Side-chain changes in a minibinder against a Flavobacterium WXG100 protein

The most distinctive residue of this site is the target's only tryptophan, a broad aromatic side chain on a helical surface of leucines, isoleucines and lysines. The target is a Flavobacterium member of the WXG100 family (proteins of 100 residues with WXG), or possibly one domain of it.

Target sequence: METKVKETENNYEAQIDTTVSTIESHVEKKSITGLSGTINKWIDILEDHKGFKTIAGNLSKLKDAIESKDADKIVSLLATLGEETTKAAEKANGTEATKIKHLGKALTTASKAVAKFS

Starting binder sequence: MSKYEKEVLEALIEVFEILKDLLKDENPELVKKIDKRIKMFKKILKEGKENGLFEYILGGLELILEGLAYVPARLAKAAKKADEDDNN

Modelled complex:
Amino acid sequence: METKVKETENNYEAQIDTTVSTIESHVEKKSITGLSGTINKWIDILEDHKGFKTIAGNLSKLKDAIESKDADKIVSLLATLGEETTKAAEKANGTEATKIKHLGKALTTASKAVAKFS
Amino acid sequence: MSKYEKEVLEALIEVFEILKDLLKDENPELVKKIDKRIKMFKKILKEGKENGLFEYILGGLELILEGLAYVPARLAKAAKKADEDDNN
Repeated sequence: METKVKETENNYEAQIDTTVSTIESHVEKKSITGLSGTINKWIDILEDHKGFKTIAGNLSKLKDAIESKDADKIVSLLATLGEETTKAAEKANGTEATKIKHLGKALTTASKAVAKFS
Repeated sequence: MSKYEKEVLEALIEVFEILKDLLKDENPELVKKIDKRIKMFKKILKEGKENGLFEYILGGLELILEGLAYVPARLAKAAKKADEDDNN
């Protein structure tokens, strides 16, 4: 019983470590081909970690909204990204989580400011 | 310059300052771009330029997006540390 619990936790942690190391390697080598496969595995693994998959998808949508100069979509996506980033950071600990939480709140503030401007 | 124009520039500067801190050890070239944009926005706040402000805001958002692309990986690392702490 205890051994099976340890193995499950070690397998999950090892998958996260491998995924992070693979992403860092692809960024360093600037390889696009392997990055797509790693992102797809990321999406499959992160289905139980709500918010990470949604954040990545909403970043792609924000890129499209900026390119089309769509102020209404920019406002909406900044608000959504701010909320999602804040919630994801609240599930983590440490200095990094605190900085990412502040980033989420800053994105929400930016959304409100752009809404008033437009 | 209107209150709303100042609020947008100040809000974007705050996002840039946080991104700069998050990325200072990972992407020095991106950090340099962010520093340059912060200085540009602060100059606009001081001098009150109004022409083409929307295009400056869009350019700032593009740079913010470049910085935000690192967030999923940083969240994954932070979540891994939280799992380690919870095992104790």

The binder has 88 residues and meets the target through helices 1 and 3. All structures and binding outcomes here are computed, with nothing measured at the bench. Every change is made on the binder, and each mutant is compared with the baseline, meaning the best design so far.

1. A76I with K77N, both in helix 3, leaves predicted binding about the same. A76 only grazes target I16 and F52, whereas isoleucine rests against F52. K77 has no lasting partner, and asparagine hydrogen-bonds to target Y12. These added contacts bring no net benefit, and neither change is kept.

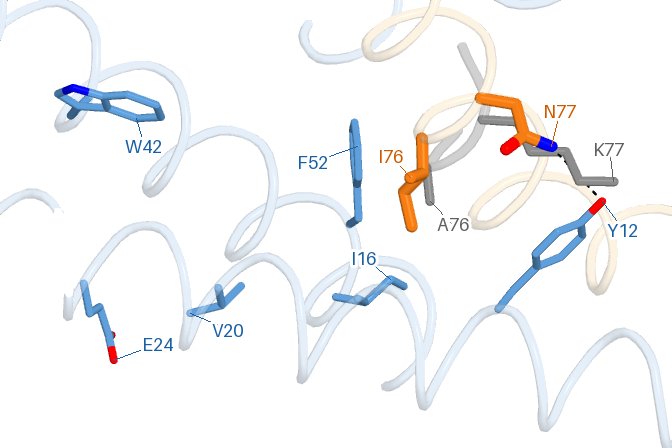
A76I and K77N near target Y12, I16 and F52, with old side chains in gray, new ones in orange and target residues in blue. In every panel, a dashed line is a polar contact in that particular model; the text follows the consensus of the predictions, so the two can differ.

2. A11W in helix 1 gives a large predicted loss. Alanine sits snugly against target T109 and A110, but tryptophan only skims T109 and A113. Along the same helix, binder V8, E14 and V15 lose contact with target V114, A106 and L107, respectively. The indole probably props apart helices that need to lie close, and new contacts on helix 3 do not compensate. Alanine stays.

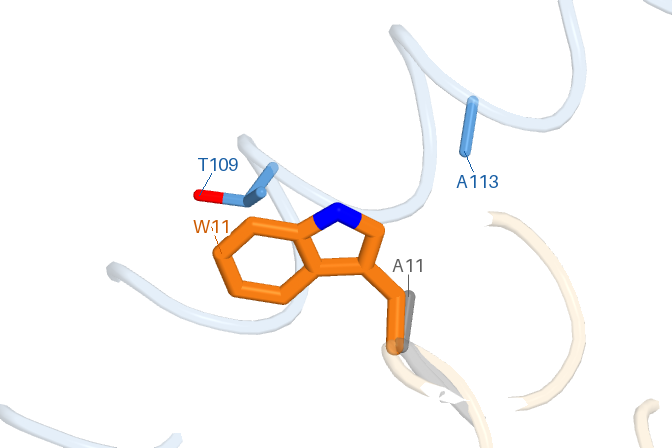
A11W beside target T109 and A113, with the old binder overlaid on the new pose.

3. A78K in helix 3 produces a predicted loss. Alanine lightly brushes target A92 and N93, while lysine reaches target E96 and forms a salt bridge. The binder also shifts: its A73 meets target W42, but its E14 leaves target A106 and its L75 leaves target A89. The rearrangement may cost more than the charge pair returns, and the change is dropped.

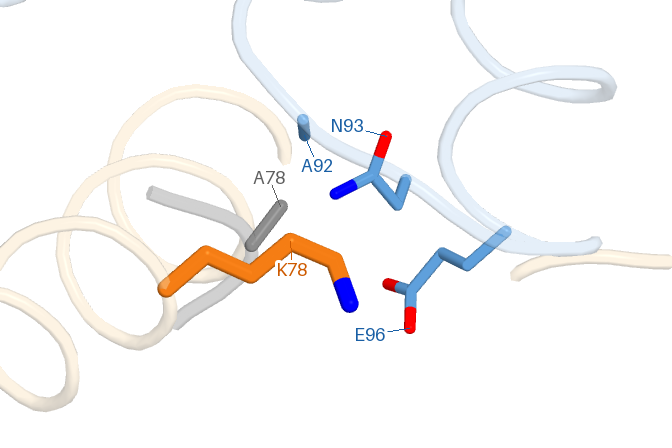
A78K with target A92, N93 and E96, the old binder superimposed on the new pose.

4. Combining L19Y in helix 1 with L75M in helix 3 brings a large predicted loss. Tyrosine keeps the leucine's contact with target L103, although binder L68 loses its own. Methionine retains target F52 and I100 but gives up A88 and A89. Either a bulky, partly polar ring near L103 or looser packing at position 75 could be responsible, and this mutant cannot separate them. Both leucines remain.

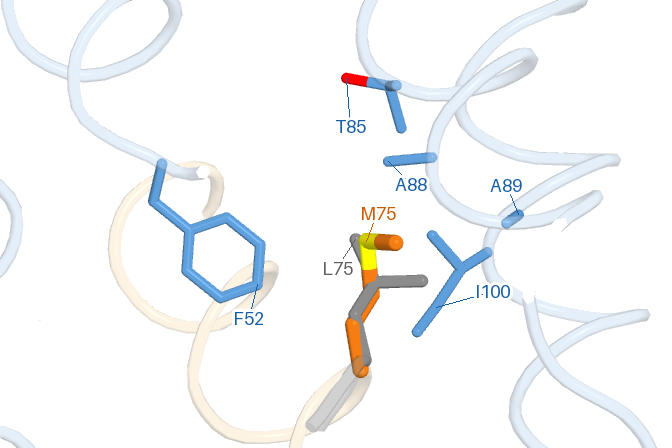
L75M among target F52, A88, A89 and I100, with the old binder fitted onto the new pose.

5. K77I in helix 3 is neutral in the prediction. Isoleucine lies against target I16, where lysine has no stable contact. The pairing is chemically sensible, but in this pose it is not enough to displace the starting design.

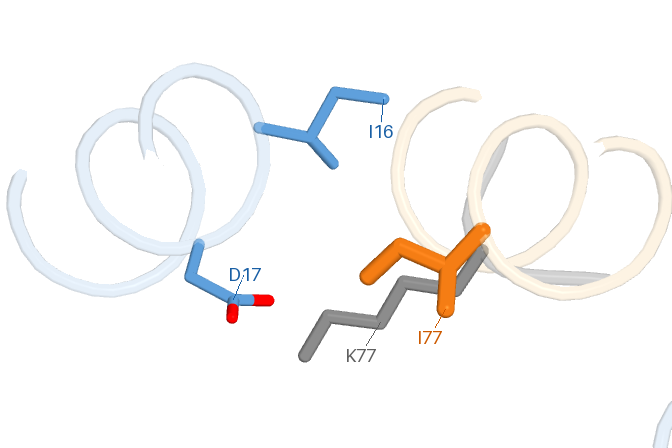
K77I next to target I16 and D17, with the old binder overlaid on the new pose.

6. With L22N in helix 1 and L58Y in helix 3, the result is a large predicted loss. L22 touches target K99 and I100, while asparagine reaches only K99. Tyrosine at 58 keeps target K69 and adds I74, yet binder E55 loses its salt bridge to K69, and binder D21 no longer leans on target K99. A short polar residue may suit position 22 poorly, or the rigid ring may disturb the surroundings of 58. Neither change is isolated, and both are discarded.

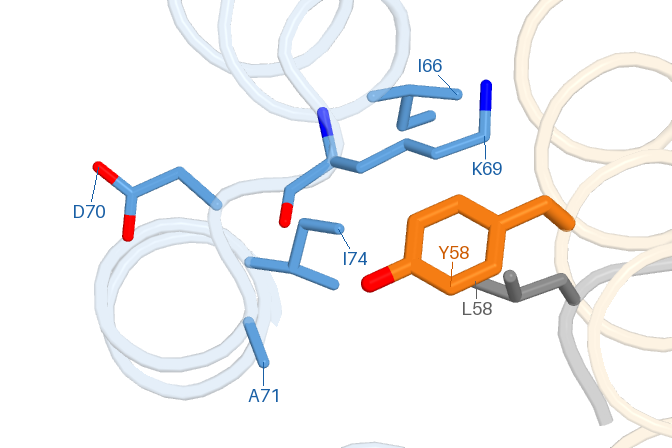
L58Y near target I66, K69 and I74.

7. A73T plus K80E, both in helix 3, makes no real difference to predicted binding. Threonine comes just within reach of target V20 and W42, where alanine has no steady partner. Glutamate gives up the lysine's contact with target I16, which suggests that contact matters little here. The baseline stands.

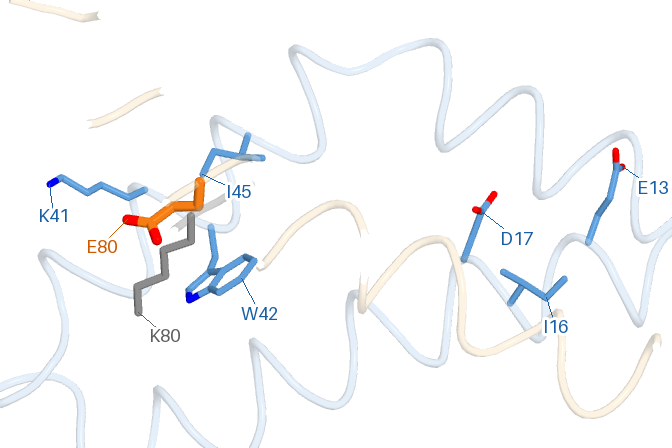
K80E with target E13, I16, D17 and K41.

8. Y4D in helix 1 and L58M in helix 3 together leave the prediction level. Aspartate still touches target K116, and its negative charge may make up for the missing ring. Methionine contacts target I74 in place of the leucine's K69, and binder A73 picks up target W42. Neither change is carried forward.

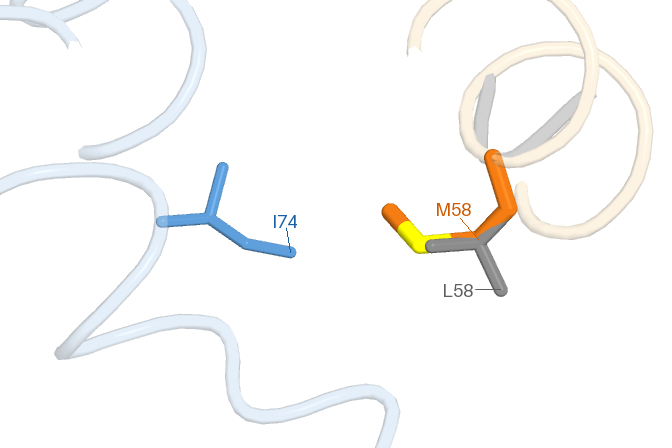
L58M beside target I74, with the old binder superimposed on the new pose.

9. P72L in helix 3 yields a predicted gain. Proline contacts target L59, whereas leucine reaches target L46 and I55, and the binder settles into a different pose. Binder L65 and E66 now meet target I39, and binder Y70 lies against target W42, although binder L75 lets go of target A89 and I100. Proline lacks the backbone NH needed for a regular helical hydrogen bond, so leucine plausibly helps both by regularizing the helix and by filling a hydrophobic patch. This mutant becomes the baseline.

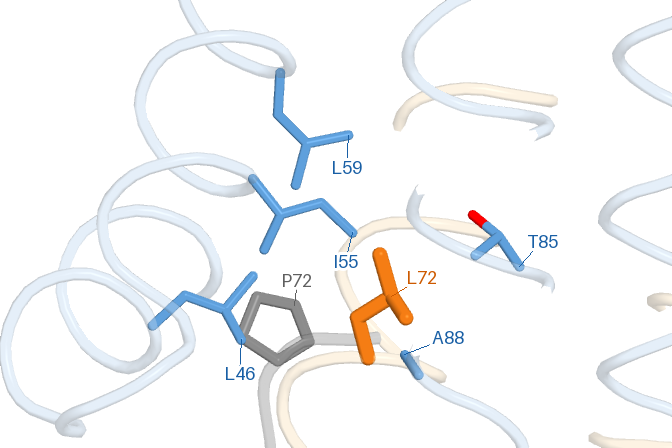
P72L among target L46, I55 and L59, with the old binder laid over the new pose.

10. D21E in helix 1 has essentially no predicted effect on the P72L baseline. The longer acid still touches target K99 but loses the salt bridge. Elsewhere, binder E62 hydrogen-bonds to the backbone of target I32 and binder E66 meets target T38, possibly balancing the account. Aspartate is retained.

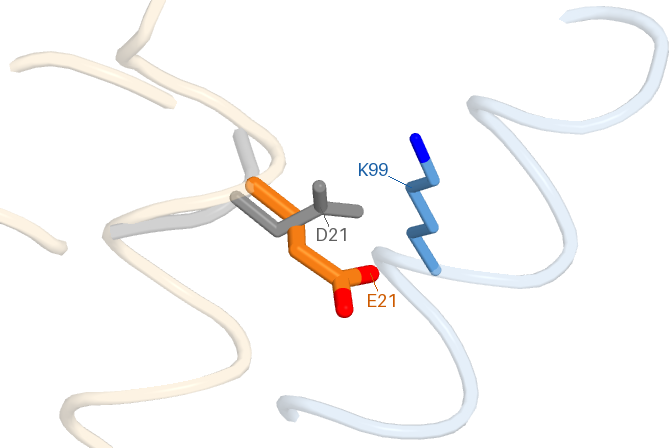
D21E next to target K99.

11. L58M, now the only change to the baseline, gives neither a predicted gain nor a loss. Methionine keeps the leucine's contact with target K69 and adds I74. Meanwhile, binder F54 moves from target F117 to K69, and binder L72 loses target I55. A flexible hydrophobic residue seems acceptable at this helix 3 position, but leucine stays.

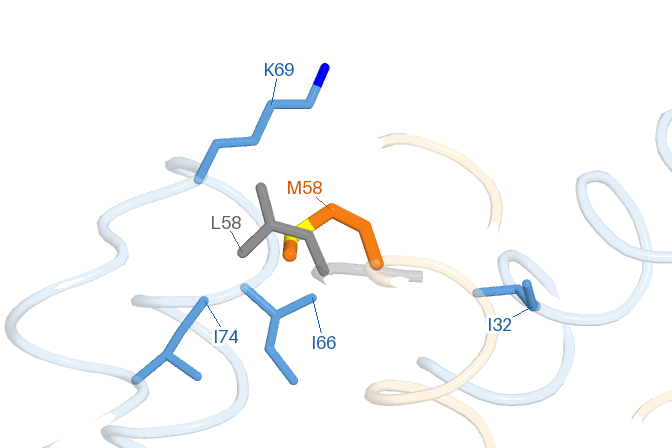
L58M with target I32, I66, K69 and I74.

12. L22M in helix 1 also comes out even in the prediction. Methionine holds on to target K99 but not I100, which also loses binder V71 and gains binder L75. Direct contact between position 22 and I100 therefore looks dispensable on this baseline, so its absence is a doubtful explanation on its own for mutant 6. The change is not kept.

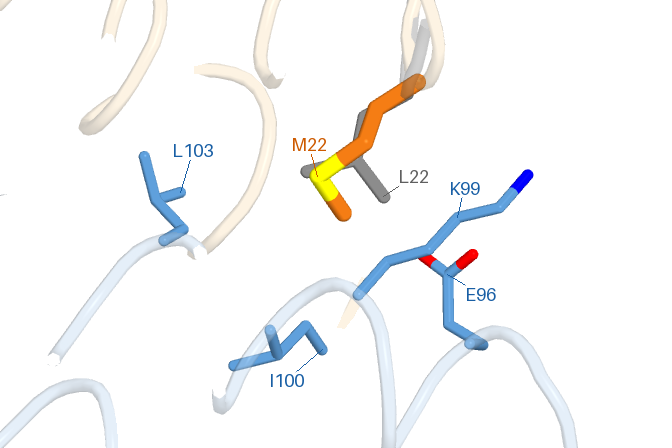
L22M near target K99, I100 and L103.

13. For E62T in helix 3, predicted binding holds steady. Glutamate lies along target I32 and I66, while the shorter threonine touches target L35, and binder E66 adds target T38. These partners of position 62 are all nonpolar, which may be why its charge can go. The baseline is unchanged.

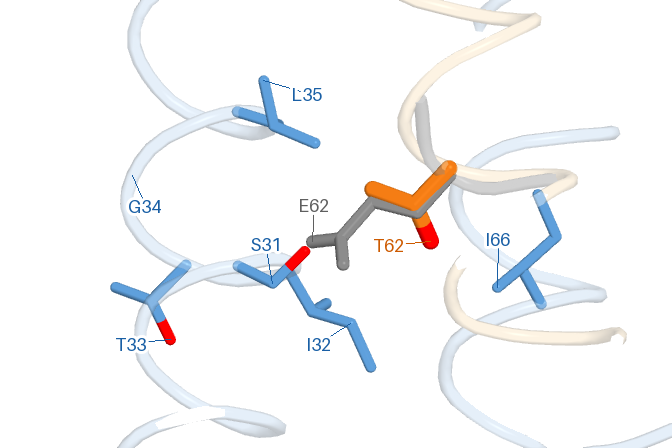
E62T beside target I32, L35 and I66.

14. L65Y with E66F, neighbors in helix 3, amounts to a predicted tie. Tyrosine keeps target I39, L59 and K63 but loses L62, and phenylalanine meets I39 just as glutamate does. Farther along, binder A69 leaves target W42 and binder K80 leaves target H49. The rings fit without finding new partners, and neither is adopted.

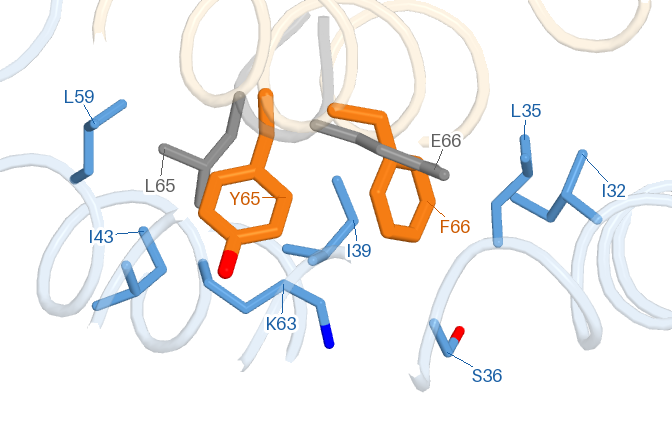
L65Y and E66F with target I39, L59 and K63.

15. I18F in helix 1 and K77R in helix 3 leave predicted binding where it is. Phenylalanine keeps the isoleucine's contacts with target H102 and L103 and extends to A106. Arginine rests on target I45, as lysine does in this baseline. Position 18 appears to have room for a ring without profiting from it, and the pair is set aside.

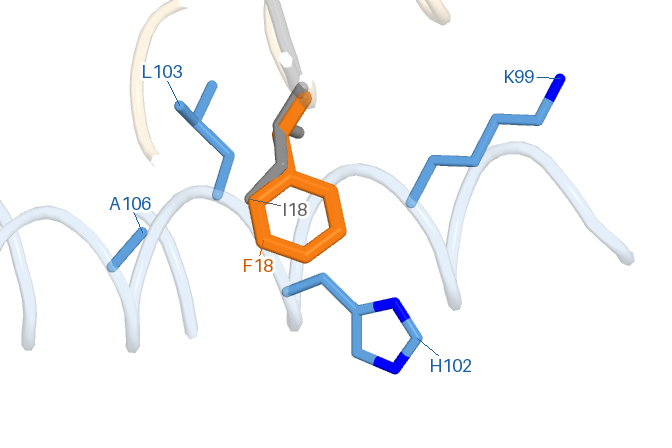
I18F near target H102, L103 and A106.

16. M40L in helix 2 together with F54R in helix 3 is predicted to be neutral. Position 40 has no steady contact with the target either way. F54 touches target A71 and F117, while arginine keeps only F117, perhaps because its long chain and flat guanidinium group can also lie against a ring. Neither change goes forward.

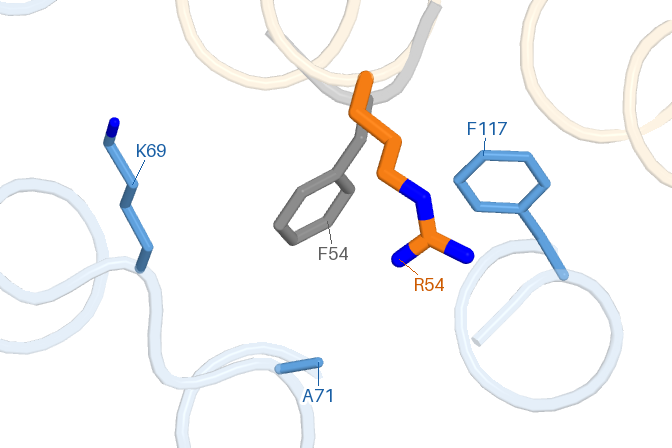
F54R with target K69, A71 and F117.

17. I57V with K77I, both in helix 3, delivers a predicted gain. Valine preserves the contact with target F117. Isoleucine at 77 spans target I16 and I45, where lysine touches only I45, and binder R74 loses its salt bridge to target E96. In mutant 5, before P72L, the same isoleucine reaches only I16, so the shifted pose may offer it a better hydrophobic seat. Valine could contribute too, since neither change is tested alone on this baseline. Both are carried forward.

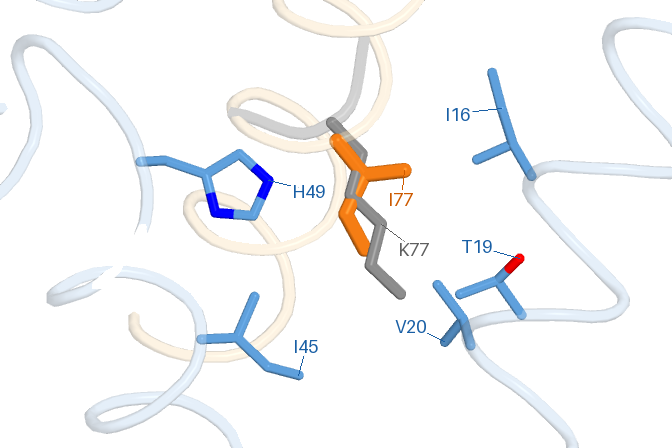
K77I among target I16, V20, I45 and H49, with the old binder overlaid on the new pose.

18. I18T in helix 1 roughly matches the new baseline in predicted binding. Threonine touches target H102 and L103, as isoleucine does. Binder D21 trades its salt bridge with target K99 for a backbone hydrogen bond, binder E14 loses its hydrogen bond to target H102, and binder L22 gains target L103. Position 18 again looks tolerant, and isoleucine stays.

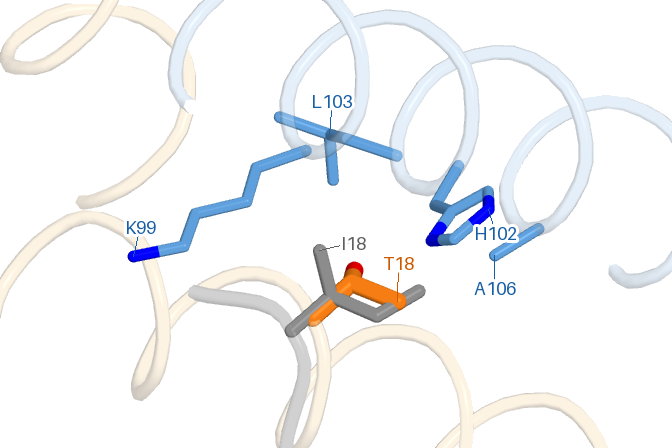
I18T beside target K99, H102 and L103.

The best design overall is mutant 17, which carries I57V, P72L and K77I. It shows a predicted gain over the start, and its interface is modelled with confidence.

Final binder sequence: MSKYEKEVLEALIEVFEILKDLLKDENPELVKKIDKRIKMFKKILKEGKENGLFEYVLGGLELILEGLAYVLARLAIAAKKADEDDNN

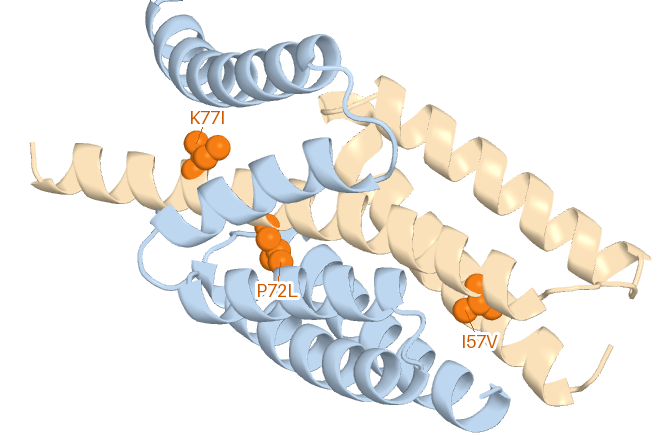
The final complex, with the target in pale blue, the binder in pale orange and the side chains changed by I57V, P72L and K77I as orange spheres.

Against this target, the predictions favor two helices presenting a closely fitted, mostly aliphatic face. On binder helix 1, V8, A11, V15 and L19 follow the target helix running from L103 to F117, with a small residue preferred at 11. On helix 3, binder L61, L65 and L68 cover the patch around target L59, L62 and I66, while binder A69, Y70 and A73 surround target W42. The favored design has leucine at 72 against target L46 and I55, leucine at 75 against target F52 and A88, and isoleucine at 77 between target I16 and I45, together with valine at 57 on target F117.

At the edges, binder E7, D21 and E55 pair with target K116, K99 and K69, respectively, and binder positions 4, 18, 54 and 62 accept quite different side chains. The predictions disfavor proline at 72, tryptophan at 11, lysine at 78, and the combinations L19Y with L75M and L22N with L58Y. They reward hydrophobic side chains that fit the pose more than extra aromatic bulk or an added salt bridge.